Client: The target is an HTH MarR-type domain-containing protein: MRRVLDAAWEPTVPALMQLVAATAAPRLRSAFAEAGLDGIRPAQAIGLVPLAGGGLHASDLADRLGVSRQAVAQAVTALERHGYVLRAPDPADARARIIELTPRGRQALRVMRANALDAQRRWQKILGPQRLGELRETLQLLLDAESGA

The starting design is a 94-residue minibinder: SIFDLILKVAKDMVDDADNPELFDKAYKAFKKIIDDYLKTGDPDKFEKDLSDLYEEVKNDPEFKKDGLARQPFLNLIDTTMNGFDLELVRRANQ

In silico complex, binder last:
Amino acid sequence: MRRVLDAAWEPTVPALMQLVAATAAPRLRSAFAEAGLDGIRPAQAIGLVPLAGGGLHASDLADRLGVSRQAVAQAVTALERHGYVLRAPDPADARARIIELTPRGRQALRVMRANALDAQRRWQKILGPQRLGELRETLQLLLDAESGA
Amino acid sequence: SIFDLILKVAKDMVDDADNPELFDKAYKAFKKIIDDYLKTGDPDKFEKDLSDLYEEVKNDPEFKKDGLARQPFLNLIDTTMNGFDLELVRRANQ
Repeated sequence: MRRVLDAAWEPTVPALMQLVAATAAPRLRSAFAEAGLDGIRPAQAIGLVPLAGGGLHASDLADRLGVSRQAVAQAVTALERHGYVLRAPDPADARARIIELTPRGRQALRVMRANALDAQRRWQKILGPQRLGELRETLQLLLDAESGA
Repeated sequence: SIFDLILKVAKDMVDDADNPELFDKAYKAFKKIIDDYLKTGDPDKFEKDLSDLYEEVKNDPEFKKDGLARQPFLNLIDTTMNGFDLELVRRANQ
């Protein structure tokens, strides 16, 4: 039955949310290039977000990102090579290193935020301000419900 | 359609990877699974092949080294496998 088959290939709401979110990477890559920020890819740039509030040990960064320590080590090595982060000795534990943002790393975060605000402006043109506001409220309600906040 | 969007998203993830040659192999396998479904209409093979690719990307030590690129790719395979009602497809084919 054609109507049944059409419904079967309608994506679920969680699938739609993931697909909409996934469209951000090409635009962010272009935004980094336009800002003269080479050597950073969108997947790595997400790794900078937890550092916005201050330096972290690699294990803490891995925990916050939900990835292995090996994945963090590789991303940090690449980002350090290109000047986005640095490893500094932990003054409280000489055996440990703290991963910190450089000014170039903070610039990358500003580009990420500007790119997100650009996406909101594009969606407001598509949806109008009322529908965008309802989307925000709906997503916030779901987030609160799933996180117990 | 929706499969065209999914494949565009997957291709972009290759460009985000530290090891794009490795992820390009996964992308080509993913594309073949979708192309095969579009030719045959076989939802059981579609689901089986996606599950196998998911486990390959999940468990392979080389993919694990690039966890920041690996995780979005795993999520996309999962979304493709589980974001549609394949049981409804099976019933419609009866």

How does it sit?

Consultant: Every structure and binding effect here is computed, with nothing measured. The binder's first helix lays Ile6 and Val9 against target Leu19 and Ala22, while binder Asp16 and Asp18 form salt bridges with target Arg29 and Arg41, respectively. Binder Phe3, Tyr37, Phe84 and other nonpolar residues surround target Trp9.

Client: Does N75R reduce the binder's affinity for the target?

Consultant: No, predicted affinity increases, making this variant the incumbent. In helix 5, asparagine and arginine alike only graze target Gln18. Binder Leu68 shifts from target Val67 to Ala43, and binder Gln71 gains contact with target Val67 and a hydrogen bond to the Leu65 backbone, so the benefit may be indirect.

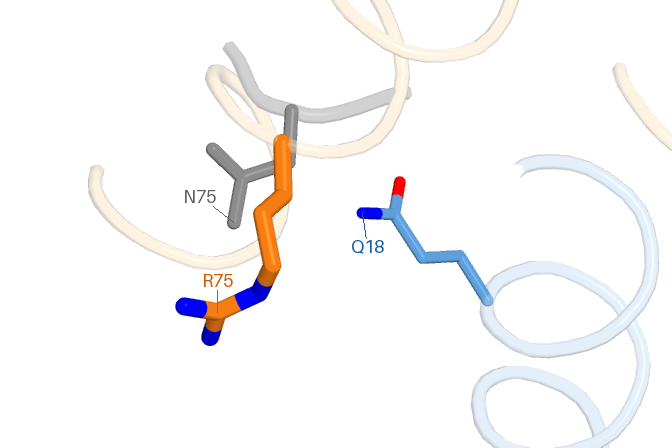
N75R beside target Gln18, with the old side chain gray, the new one orange and target residues blue. Throughout, dashed lines are the polar contacts of just the one model drawn; the text goes by what most predictions agree on, which may be fewer bonds.

Client: How does G41K affect the thermodynamic favourability of binding?

Consultant: It is essentially unaffected in the predictions, so the incumbent stays. Neither glycine nor lysine in this loop keeps a lasting contact with the target.

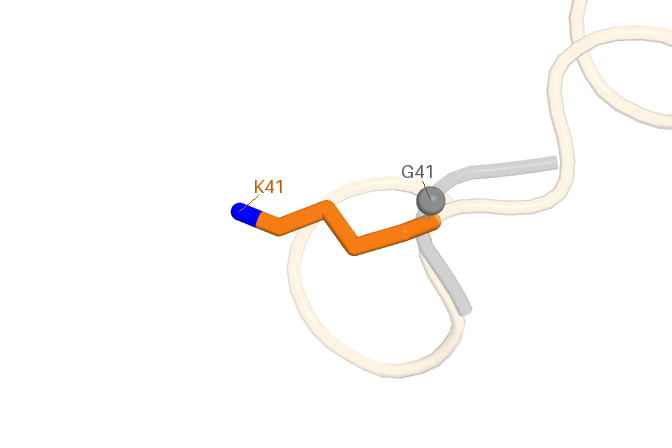
G41K, with no target residue near enough to draw.

Client: How does the D15K variant stack up against the incumbent?

Consultant: Ahead on predicted binding, so it carries forward. The aspartate in helix 1 only brushes target Arg29 and Arg41, whereas lysine lies against Arg29 despite their shared positive charge. Binder Arg75 also settles onto target Gln18. The longer side chain may offer packing that outweighs the repulsion.

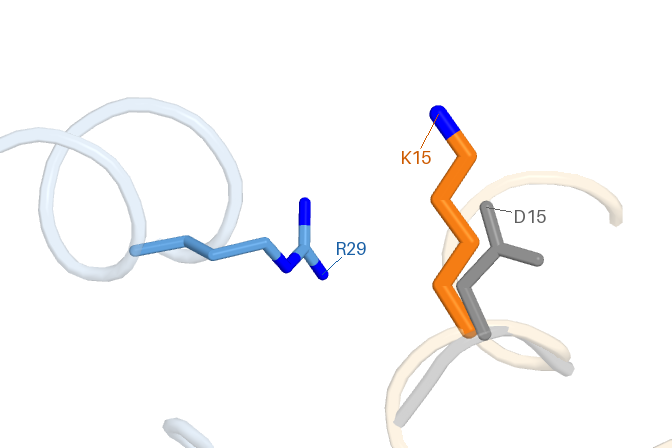
D15K beside target Arg29.

Client: Real talk, is L88P bad news for binding?

Consultant: No, the prediction is neutral, and Leu88 stays. Proline in helix 6 gives up leucine's contacts with target Ala7 and Ala8, and binder Asp85 loses its backbone hydrogen bond to that Ala8. This edge of the interface seems tolerant.

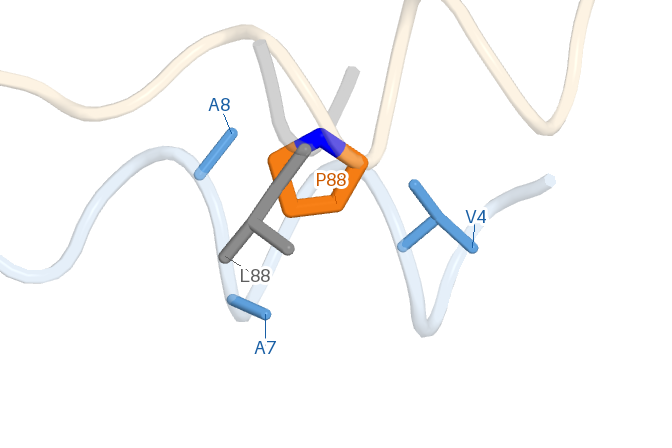
L88P with target Val4, Ala7 and Ala8.

Client: Give me a call on V9I with Y37F: keep, cut, or indifferent?

Consultant: Keep; predicted binding improves, and this becomes the incumbent. In helix 1, the larger isoleucine retains target Ala22 and reaches Thr23. In helix 2, tyrosine only skims target Trp9, while phenylalanine, lacking the hydroxyl, rests on target Leu5. Binder Ile2 and Ile6 also shift from target Leu19 to Trp9. A closer nonpolar fit is plausible, but neither replacement can take sole credit.

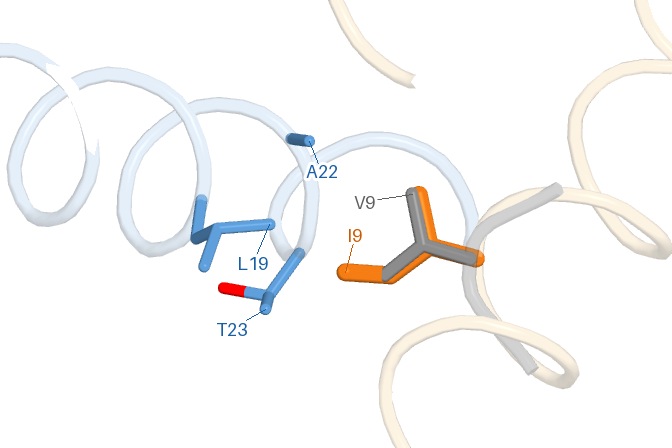
V9I with target Leu19, Ala22 and Thr23.

Client: What happens when the binder carries D12A and F84L?

Consultant: Binding is predicted to deteriorate sharply, so both are dropped. Alanine in helix 1 still meets target Pro26 but loses the aspartate's salt bridge to target Arg29. In the loop, leucine touches target Ala8 and Trp9 as phenylalanine does. The lost bridge is a likely cost, though either replacement could contribute.

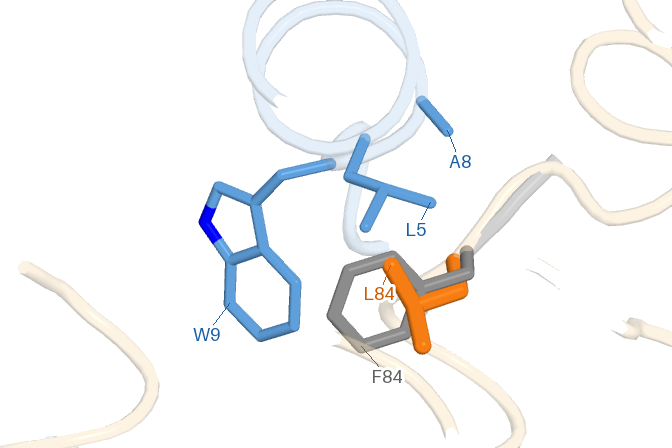
F84L with target Leu5, Ala8 and Trp9.

Client: Does D16V with G67L reduce affinity?

Consultant: Yes, predicted affinity falls steeply, and the incumbent stands. Valine in helix 1 touches target Arg29 and Pro42 but forfeits the Arg29 salt bridge, the hydrogen bond to Arg41 and contact with Ala43. Binder Asp12 and Lys15 also disengage from that Arg29. In helix 5, leucine presses on target Ala71, which glycine hardly reaches. Disruption of the polar cluster may be responsible, though the added bulk could matter too.

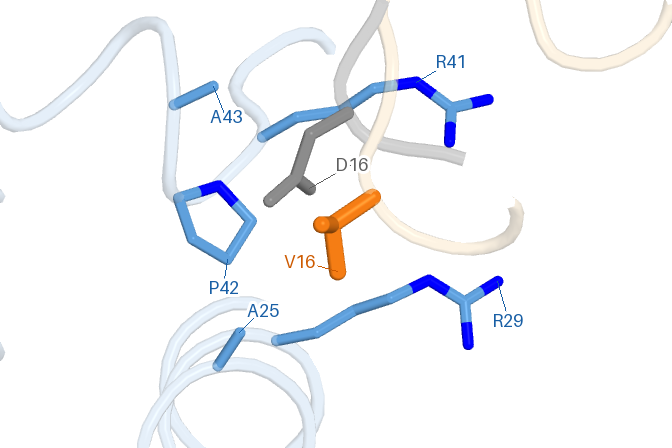
D16V with target Arg29, Arg41, Pro42 and Ala43.

Client: On the present incumbent, how does G41K affect the favourability of binding?

Consultant: It is about unchanged by computation, so glycine stays. Glycine grazes target Met1 and Leu5, while lysine reaches target Trp9. Binder Ile2 and Ile6 meanwhile leave that tryptophan for target Leu19, so gains and losses may cancel.

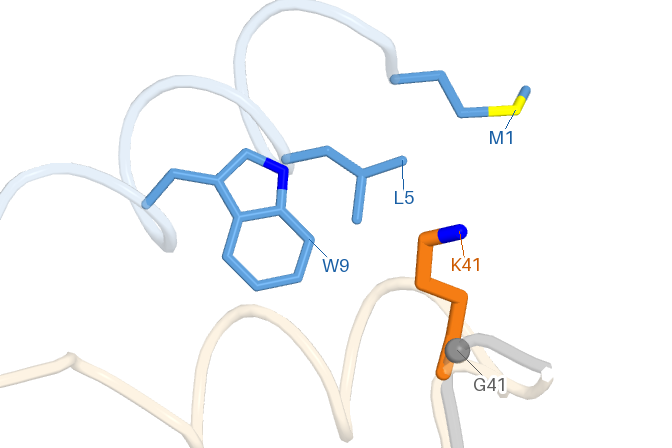
G41K with target Met1, Leu5 and Trp9.

Client: How does the variant with I2L and F84L stack up?

Consultant: Far behind the incumbent on predicted binding, so it is set aside. Leu2 in helix 1 keeps target Trp9 and adds Pro11, and binder Leu84 retains target Ala8 and Trp9. Binder Ile9 loses target Thr23, but that also happens in a neutral variant, so the contacts explain little. F84L appears in two large declines, which casts suspicion on it without isolating it.

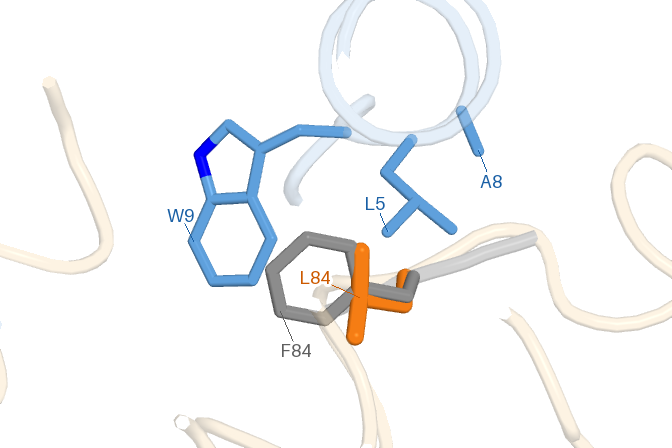
F84L beside target Leu5, Ala8 and Trp9.

Client: Is L38R with R75N bad news for binding?

Consultant: Yes, predicted binding suffers, and neither is kept. Leucine in helix 2 lies against target Arg2, whereas arginine only skims target Arg3, perhaps repelled by this positive patch. Asparagine loses the faint contact with target Gln18 and undoes an earlier favourable replacement, which could itself explain the decline.

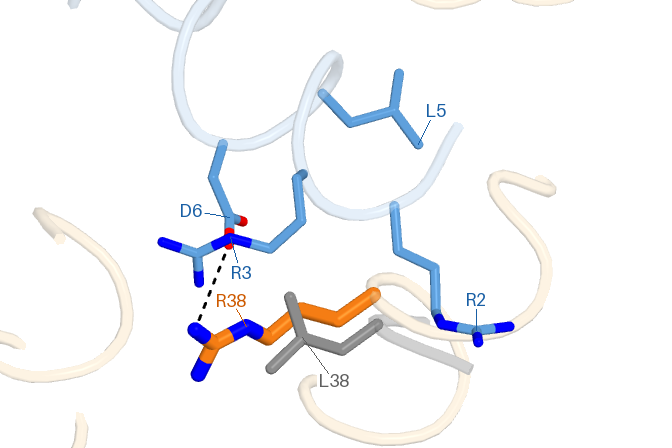
L38R with target Arg2, Arg3, Leu5 and Asp6.

Client: Your call on L88P in this incumbent: keep, cut, or indifferent?

Consultant: Indifferent; modelled binding is flat, and leucine remains. Here it only brushes target Val4, Ala7 and Ala8, and proline brushes just Val4. Binder Gly83 and Asp85 lose backbone hydrogen bonds to target Glu10 and Ala8, apparently at little cost.

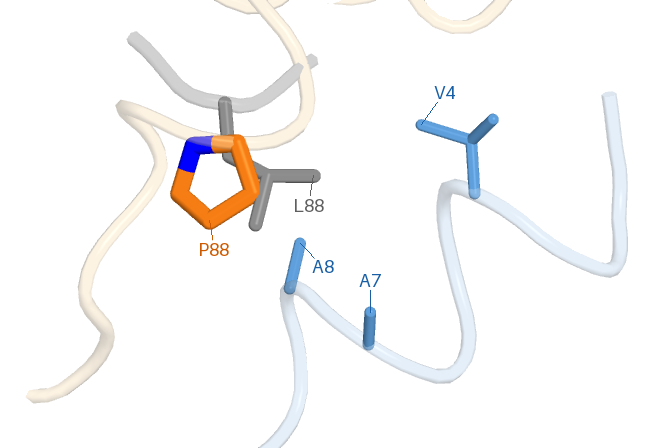
L88P beside target Val4, Ala7 and Ala8.

Client: What happens when the binder carries F84N?

Consultant: Binding is expected to deteriorate, so Phe84 stays. Asparagine touches and hydrogen-bonds to target Trp9 but leaves target Ala8. The loop loses the same backbone hydrogen bonds as with the neutral L88P, so the missing aromatic ring is the likelier cause.

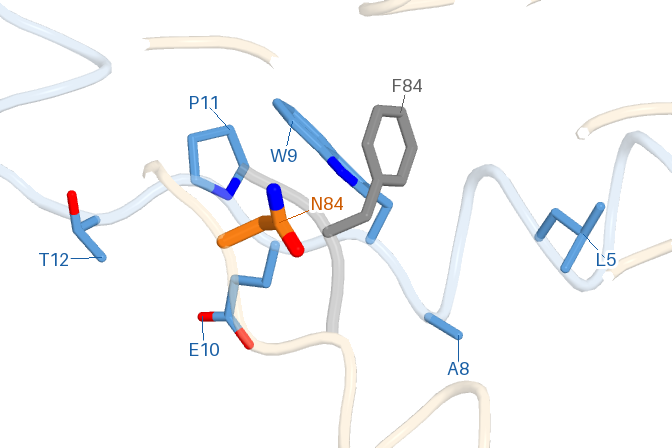
F84N with target Ala8, Trp9, Glu10 and Pro11.

Client: Does K15L reduce affinity?

Consultant: No, predicted affinity holds steady, and lysine stays. Leucine also lies against target Arg29, without the charge repulsion, but binder Asp16 loses its salt bridge there. These effects may offset each other.

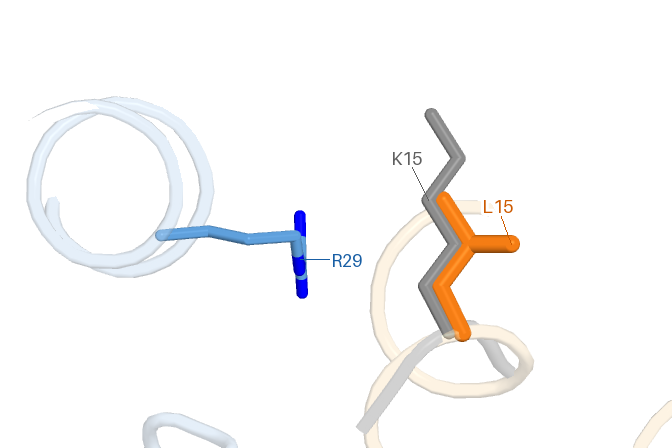
K15L beside target Arg29.

Client: How do K15E and K64I together affect the favourability of binding?

Consultant: It is computed to stay about level, so neither is adopted. Glutamate forms a salt bridge with target Arg29 as binder Asp16 loses its own, which looks like an exchange of partners. At position 64 in helix 4, lysine and isoleucine both barely reach target Ser68 and Ala71.

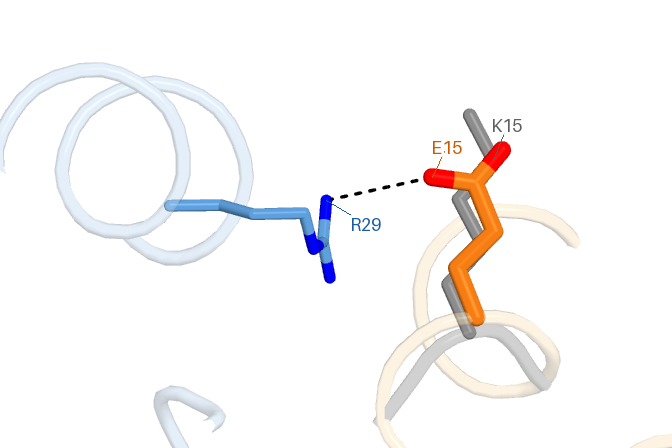
K15E beside target Arg29.

Client: How does D12L stack up against the incumbent?

Consultant: Far behind on predicted binding, so aspartate stays. Leucine keeps contact with target Pro26 but cannot form the salt bridge to target Arg29, and other helix 1 contacts shift. The earlier variant containing D12A loses the same bridge, suggesting that the negative charge matters here.

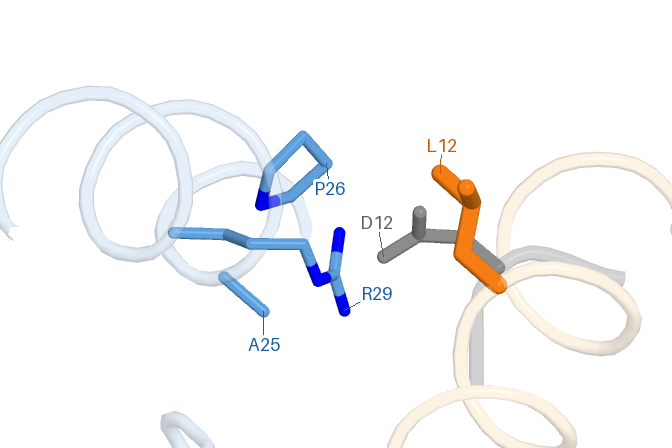
D12L with target Ala25, Pro26 and Arg29.

Client: Which design ranks highest overall?

Consultant: The one carrying V9I, D15K, Y37F and N75R, predicted to bind far better than the start, with a confidently modelled interface: SIFDLILKIAKDMVKDADNPELFDKAYKAFKKIIDDFLKTGDPDKFEKDLSDLYEEVKNDPEFKKDGLARQPFLRLIDTTMNGFDLELVRRANQ

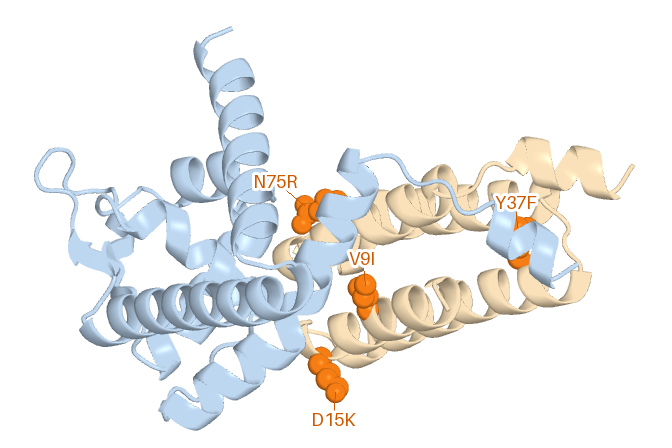
The final complex, with the target pale blue, the binder pale orange and side chains that differ from the start as orange spheres.

Client: What does this target want from a binder?

Consultant: The predictions favour acidic residues facing target Arg29 and Arg41. The evidence is clearest for binder Asp12, less direct for Asp16, and only structural for Asp18. They also favour nonpolar packing: aromatic Phe84 against target Ala8 and Trp9, and, as a pair, Ile9 against target Ala22 and Thr23 with Phe37 against target Leu5.

Arginine is preferred to asparagine at binder position 75. At position 15, a side chain reaching further than aspartate seems to matter more than charge, while positions 41 and 88 tolerate the replacements tried. The predictions argue against removing the acid at 12, disrupting the polar cluster around 16, or giving up the ring at 84.